# A minibinder interface on a DUF1059 domain-containing protein

The binder covers a largely helical surface of a DUF1059 domain-containing protein, where methionines and aromatic side chains lie among lysines, acidic residues and stretches of loop. The 82-residue minibinder meets this surface with its third helix and an N-terminal loop. All structures and binding effects described here are computed, and none has been measured.

Target sequence: MKKMTCKQLGGACDLVFEAETFEEMAEMSKKHGMEMFQKNDMAHLRAMKEMKDKMQAPDAMANWYDGKRKEFNSLPEV

Starting binder sequence: GFLRNIGRSLIGAVDPEPRRAMRRVRRRGDDATVEDLAELAEALDRFVRRGANSASARVRRAAAALEFLSLFIKLEIRERLQ

This is the structural model for those sequences.
Amino acid sequence: MKKMTCKQLGGACDLVFEAETFEEMAEMSKKHGMEMFQKNDMAHLRAMKEMKDKMQAPDAMANWYDGKRKEFNSLPEV
Amino acid sequence: GFLRNIGRSLIGAVDPEPRRAMRRVRRRGDDATVEDLAELAEALDRFVRRGANSASARVRRAAAALEFLSLFIKLEIRERLQ
């Protein structure tokens, strides 16, 4: 079991996700992001736009995802 | 900018449907319509659902990355409708 926050995963808030695998955590983060998008939460919309603006190179999204997986793997168990 | 560069290095890992939609949006750039963007977002969502459980690590990584592309496309649609 490891913990990461919405902000650590590119979002805008301190919501904590706990999961056994990075894939589970990424799914939780995605659901949260979709909920915030649907609610028109301006802080999360700005965070998503900032991420979009940084994703200009080919492979940028895959590299970002792989980077977050490595970050997750380096975290202590809780 | 953003629309002309979407999916350039991932295109080989995706199914024909999202690939065609991505090429159309890239080709049109700022001239891409809300309908073009909606078609792309829907195609990406379908691919992501199929690719998340692929035996290929390359396909799984592409699906994860393209899930966020789908969100960014939906954000672009929202901005255009405001």
């Amino acid at each position: 079991m490891k913990k990461m926050t919405c902000k650590q995963l590119g979002g805008a808030c301190d919501l904590v996700f706990e999961a056994e695998t990075f894939e589970e955590m990424a799914e939780m983060s995605k659901k949260h992001g979709m909920e915030m998008f649907q609610k028109n939460d301006m802080a999360h919309l700005r965070a998503m736009k900032e991420m979009k603006d940084k994703m200009q190179a080919p492979d940028a999204m895959a590299n970002w995802y792989d980077g977050k997986r490595k970050e997750f793997n380096s975290l202590p168990e809780v | 900018g953003f629309l002309r560069n979407i999916g350039r290095s991932l295109i080989g890992a995706v199914d024909p449907e999202p690939r065609r939609a991505m090429r159309r949006v890239r080709r049109r750039g700022d001239d891409a319509t809300v309908e073009d963007l909606a078609e792309l977002a829907e195609a990406l969502d379908r691919f992501v659902r199929r690719g998340a459980n692929s035996a290929s690590a390359r396909v799984r990584r592409a699906a994860a990355a393209l899930e966020f592309l789908s969100l960014f496309i939906k954000l672009e649609i929202r901005e255009r409708l405001q």

Each design is made from, and compared with, the best one so far, called the working design. All changes are in the binder.

## Helix 3 and the nonpolar face

The first design, Phe72Asp/Arg78Tyr, alters helix 3. Binder Phe72 rests against target Met48, Met51, Lys52, Met55 and Met61, while binder Arg78 lies on target Phe37 and hydrogen-bonds to its backbone and to Asn40. The variant is predicted to bind more weakly than the start and is set aside. It has no reliable bound model. Placing a carboxylate among methionines is a plausible cost, although the two changes cannot be separated.

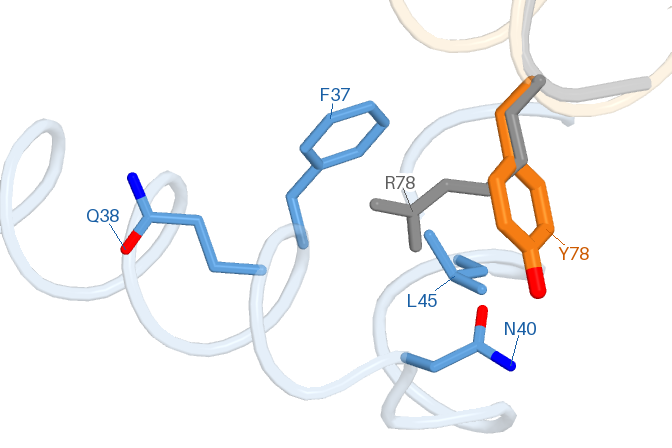
Arg78Tyr is overlaid on the earlier pose, with the old side chain gray, the new one orange and target Phe37, Gln38, Asn40 and Leu45 blue. Throughout, dashed lines are the polar contacts of just the one model drawn; a bond that most other predictions lack is treated as absent in the text.

Ala65Leu enlarges a helix 3 residue that only grazes target Met61. The computed outcome for engagement of the target is a large improvement, and this becomes the working design. The leucine reaches target Met61, Ala62 and Tyr65, probably burying nonpolar surface that a methyl group leaves uncovered.

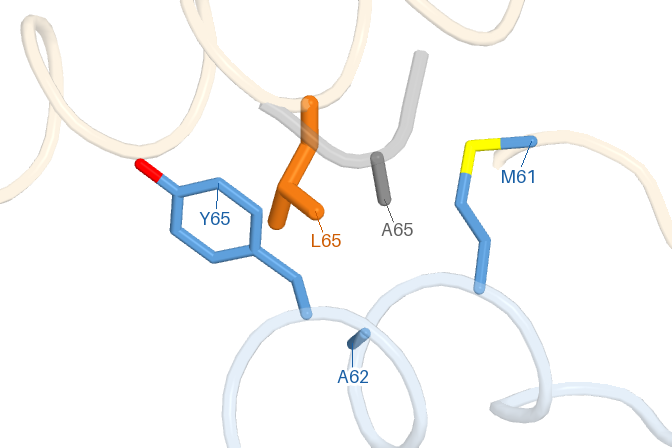
Ala65Leu is shown with target Met61, Ala62 and Tyr65.

Glu67Arg reverses the charge of a helix 3 residue that forms a salt bridge with target Lys30 but also sits near target Glu27. Once it is made, the modelled interaction is undermined, so the glutamate stays. Arginine pairs with Glu27 while bringing positive charge close to Lys30, which suggests that the lysine is the more valuable partner here.

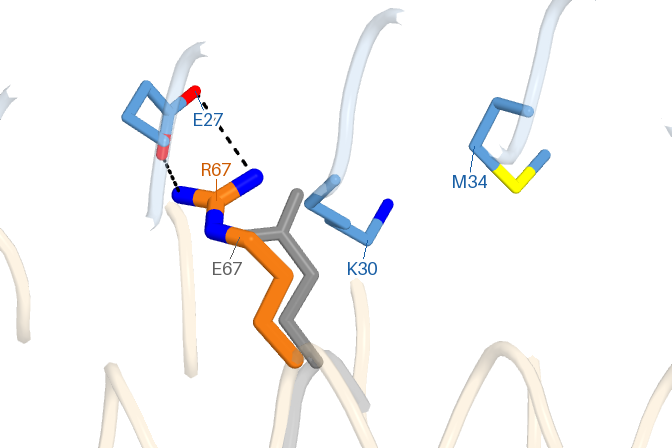
Glu67Arg is shown with target Glu27, Lys30 and Met34.

Leu65Trp/Glu79Tyr replaces the leucine on target Met61, Ala62 and Tyr65, along with a helix 3 glutamate that pairs with target Lys49 and Lys52. With both in the sequence, predicted affinity is far lower, and neither is kept. The variant cannot be placed on the target with confidence. The indole may be too bulky, the loss of charge pairing may be costly, or both.

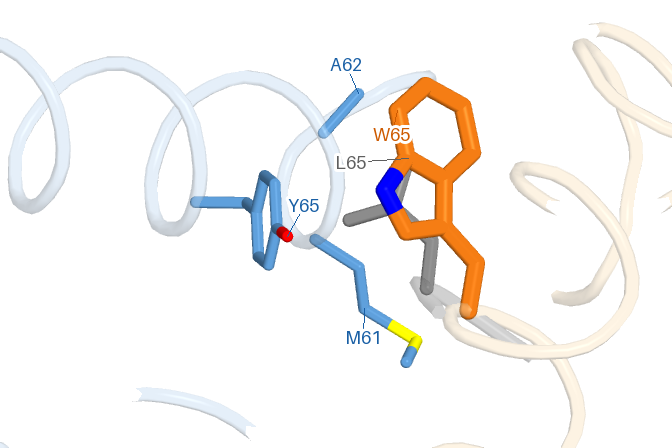
Leu65Trp is shown with target Met61, Ala62 and Tyr65.

## The C-terminal end of helix 3

Leu75Gly removes a side chain that contacts target Phe37, Met48, Lys49 and Lys52. After this change the binder is expected to lose affinity relative to the working design, which keeps its leucine. Glycine makes only glancing contact with Phe37. Lost packing is the likely cause, perhaps compounded by the low helix propensity of glycine.

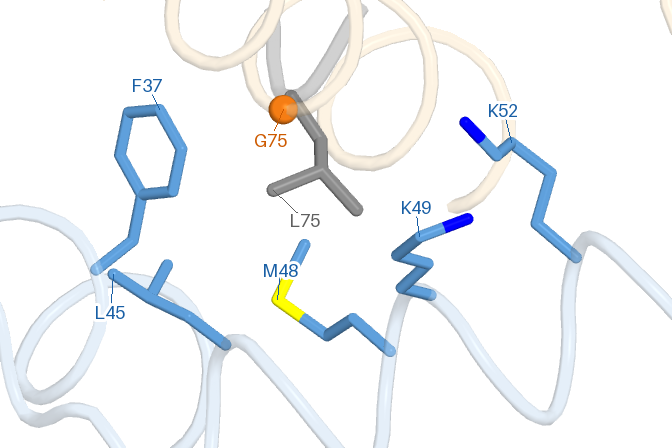
Leu75Gly is shown with target Phe37, Leu45, Met48, Lys49 and Lys52.

Arg78Gln shortens a residue that, in the working design, touches target Phe37 and Leu45 and hydrogen-bonds to Asn40. For predicted binding the change is about neutral, and it is not carried forward. Glutamine gives up Leu45 but keeps the Phe37 contact and the Asn40 hydrogen bond, so a positive charge seems dispensable here.

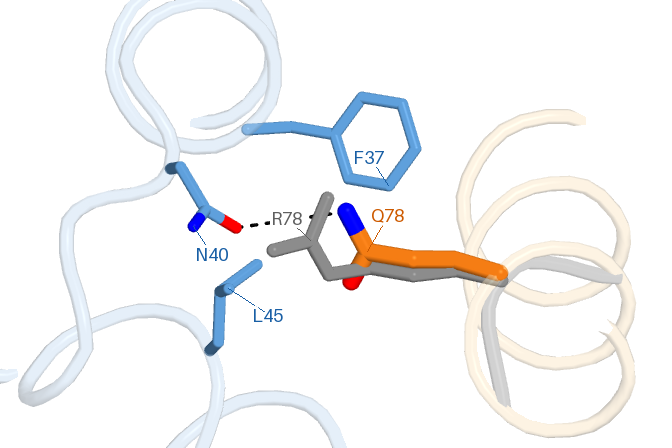
Arg78Gln is shown with target Phe37, Asn40 and Leu45.

## The edge around target Glu27 and Lys30

Ala64Val/Glu67Arg combines two helix 3 changes. The alanine touches target Tyr65 and makes a backbone hydrogen bond with target Lys30, the salt-bridge partner of the glutamate. This variant is predicted to bind more weakly than the working design and is dropped. Valine still touches Tyr65, and arginine again pairs with target Glu27, but both polar links to Lys30 disappear. Since Glu67Arg is unfavorable alone, the effect of valine remains unresolved.

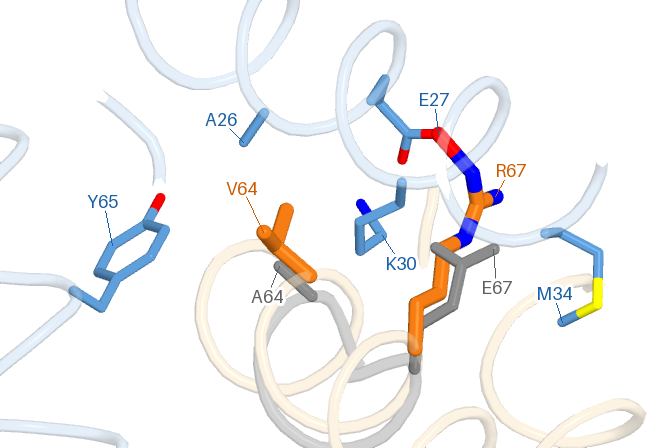
Ala64Val/Glu67Arg is shown with target Ala26, Glu27, Lys30, Met34 and Tyr65.

Ala52Arg alters a helix 2 position that has no persistent contact with the target. The computed outcome is an improvement in engagement, and the change enters the working design. The arginine forms a salt bridge with target Glu27. Unlike arginine at binder position 67, it does so without sacrificing the pairing with target Lys30, which probably explains the difference.

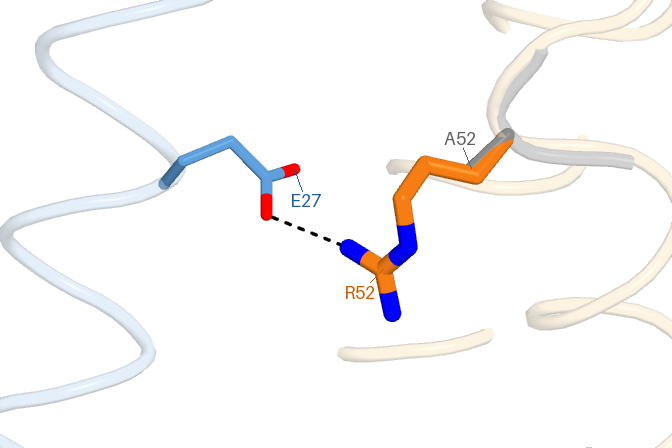
Ala52Arg is shown with target Glu27.

Ala64Trp puts a large ring in place of the alanine that touches target Tyr65 and makes a backbone hydrogen bond with Lys30. Once it is made, the predicted interaction is weakened, and alanine is retained. Tryptophan contacts target Ala26, Lys30, Trp64 and Tyr65 and hydrogen-bonds to the Ala26 backbone. However, binder Phe68 loses its contacts with target Trp64 and Tyr65, so the indole may gain its place by displacing a neighbor.

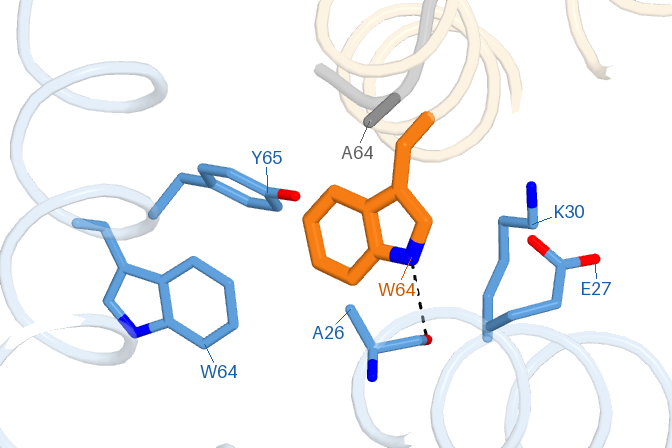
Ala64Trp is shown with target Ala26, Glu27, Lys30, Trp64 and Tyr65.

## Along the length of helix 3

Leu75Trp enlarges the residue lying against target Phe37, Met48, Lys49 and Lys52. With it in the sequence, computed affinity is lower, and the working design stands. Tryptophan keeps Phe37 and Met48 and adds target Leu45, but leaves both lysines. Glycine also loses these lysine contacts, suggesting that leucine has a suitable size and shape to rest along their aliphatic stems.

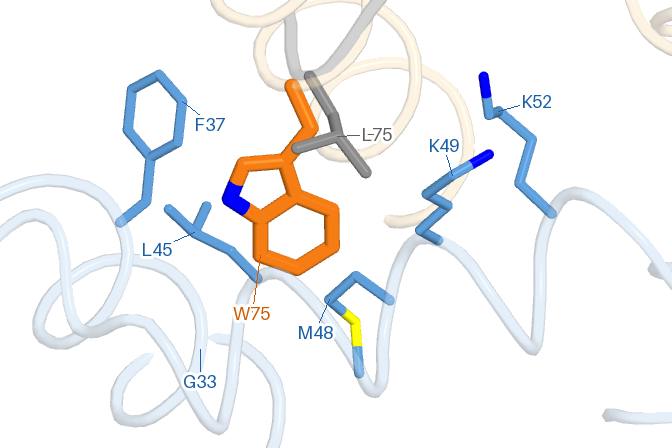
Leu75Trp is shown with target Gly33, Phe37, Leu45, Met48, Lys49 and Lys52.

Phe68Leu removes a ring that contacts target Lys30, Trp64 and Tyr65. After the change, the binder is expected to show roughly the same affinity as the working design, which keeps phenylalanine. Leucine stays on Trp64 and trades the other contacts for target Met61. The new nonpolar packing may offset what is lost.

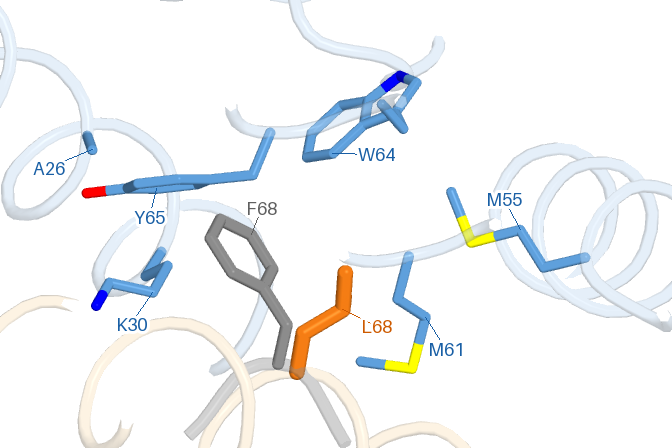
Phe68Leu is shown with target Ala26, Lys30, Met55, Met61, Trp64 and Tyr65.

Leu65Ser/Leu71Ile replaces two leucines, the first on target Met61, Ala62 and Tyr65 and the second on target Phe37 and Met48. For predicted binding the pair is strongly detrimental, and it is discarded. Serine only brushes the patch that leucine covered, while isoleucine shifts to target Lys30 and Met34. Lost packing at binder position 65 would agree with the earlier comparison of alanine and leucine, although the isoleucine may contribute.

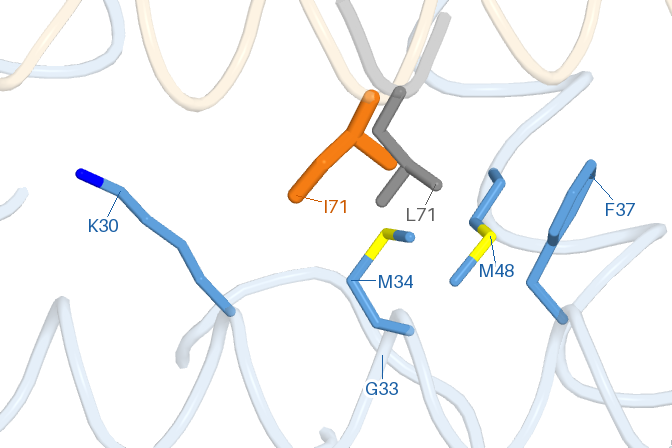
Leu71Ile is shown with target Lys30, Gly33, Met34, Phe37 and Met48.

Leu66Ser introduces a small polar side chain at a position with no lasting target contact. The variant is predicted to bind more strongly and becomes the working design. Serine makes no lasting contact either, so the position's own contacts do not explain the result. Elsewhere, binder Ser9 gains a backbone hydrogen bond with target Asp59, binder Arg60 pairs with target Glu23, and binder Ala64 loses its hydrogen bond with target Lys30. The binder may settle slightly differently.

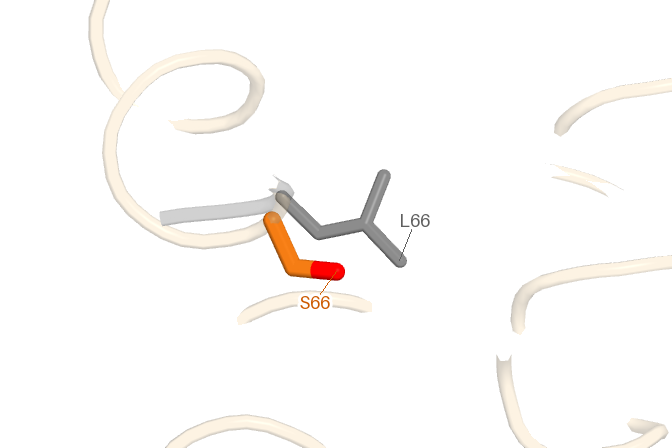
Leu66Ser is shown with no target residue near enough to be drawn.

Asp36Glu/Phe68Tyr lengthens a helix 2 residue without sustained target contact and adds a hydroxyl to the ring on target Lys30, Trp64 and Tyr65. The modelled outcome is an improvement in engagement, and both changes are carried forward. Tyrosine keeps the same partners and glutamate acquires none, while binder Phe2 gains a backbone hydrogen bond with target Gln56. The local contacts offer no clear explanation, and neither change can be credited alone.

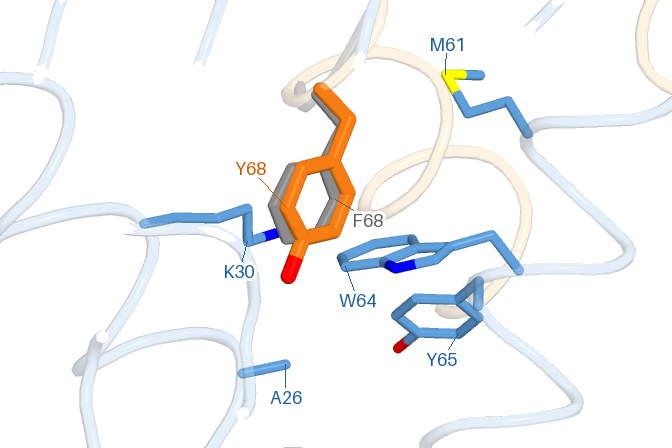
Phe68Tyr is shown with target Ala26, Lys30, Met61, Trp64 and Tyr65.

Glu67Ala truncates the glutamate that pairs with target Lys30, lies near Glu27 and now also touches Met34. Once it is made, the computed interaction is undermined, and the change is rejected. Alanine keeps only a packing contact with Lys30. As with arginine, losing that salt bridge appears to outweigh any relief from repulsion by Glu27.

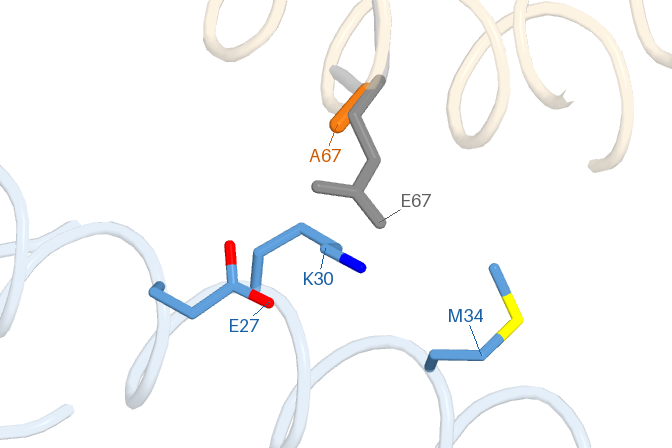
Glu67Ala is shown with target Glu27, Lys30 and Met34.

Leu71Trp/Phe72Thr enlarges the residue on target Phe37 and Met48 and shrinks its neighbor on target Met51, Lys52, Met55 and Met61. With both in the sequence, affinity is expected to be lower, and neither is adopted. Tryptophan lies on target Met34 and Phe37, whereas threonine scarcely reaches Lys52 and Met61. Uncovering the methionine cluster is a likely cost, although this design does not isolate it.

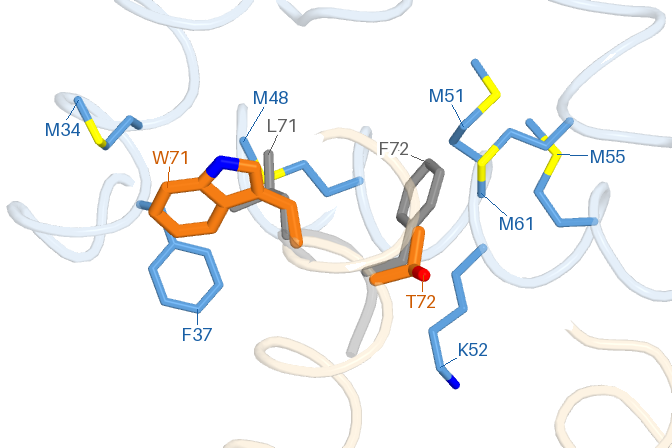
Leu71Trp/Phe72Thr is shown with target Met34, Phe37, Met48, Met51, Lys52, Met55 and Met61.

Leu69Arg/Leu75Pro replaces one leucine that touches target Met61 and another that touches target Phe37, Met48, Lys49 and Lys52. After these changes the binder shows a large predicted loss in affinity, and both leucines stay. No dependable bound arrangement emerges. Proline lacks the amide hydrogen needed for helical hydrogen bonding and may distort helix 3, while arginine would bring charge to a nonpolar contact.

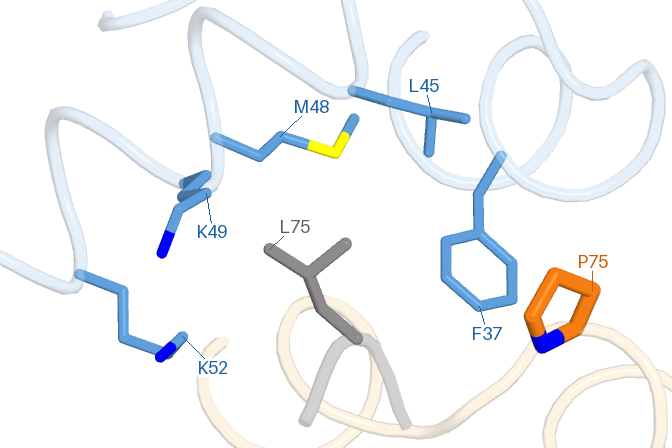
Leu75Pro is overlaid on the earlier pose, with target Phe37, Leu45, Met48, Lys49 and Lys52.

## The N-terminal loop

Asn5Lys alters a binder loop residue that contacts target Gln56, Ala57 and Pro58 and hydrogen-bonds to the Gln56 backbone. For modelled binding the change is roughly neutral, and the working design is unchanged. Lysine keeps the hydrogen bond and the contact with Gln56 but leaves Ala57 and Pro58, suggesting that packing on those residues contributes little from this position.

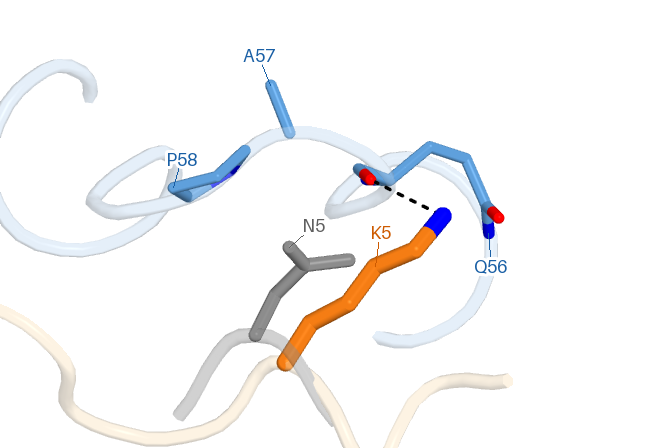
Asn5Lys is shown with target Gln56, Ala57 and Pro58.

## The interface as a whole

The best design overall carries Asp36Glu/Ala52Arg/Ala65Leu/Leu66Ser/Phe68Tyr. It is predicted to bind far better than the start, and its interface is modelled with confidence.

Its sequence is: GFLRNIGRSLIGAVDPEPRRAMRRVRRRGDDATVEELAELAEALDRFVRRGRNSASARVRRAAALSEYLSLFIKLEIRERLQ

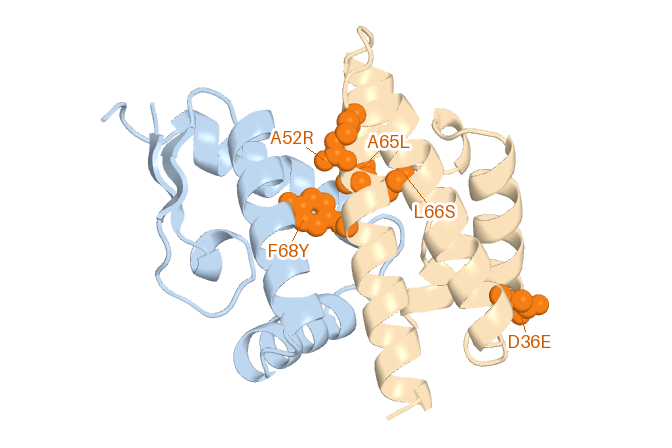
The final complex is shown with the target pale blue, the binder pale orange and the side chains that differ from the start as orange spheres.

The predictions favor an unbroken helix 3 with a closely fitted nonpolar face. Leucine at binder position 65, covering target Met61, Ala62 and Tyr65, gives the largest predicted gain from one change. At binder position 75, leucine is preferred to both glycine and tryptophan. Binder Phe72 occupies the methionine cluster, with binder Leu69 and Leu71 nearby, although these are varied only in paired changes. Binder position 68 accepts an aromatic ring or leucine, and position 64 favors alanine over tryptophan.

Around this face, the predictions favor a separate partner for each charge: binder Glu67 for target Lys30 and binder Arg52 for target Glu27. Binder Glu76 and Glu79 also meet target lysines, though their individual value is untested. Binder positions 5 and 78 tolerate the polar replacements that preserve hydrogen bonds to target Gln56 and Asn40, respectively, and serine is preferred to leucine at binder position 66, outside the direct contacts. The designs argue against small or charged residues in place of the large nonpolar ones, glycine or proline within helix 3, tryptophan where a smaller side chain already fits, and giving up the salt bridge to target Lys30.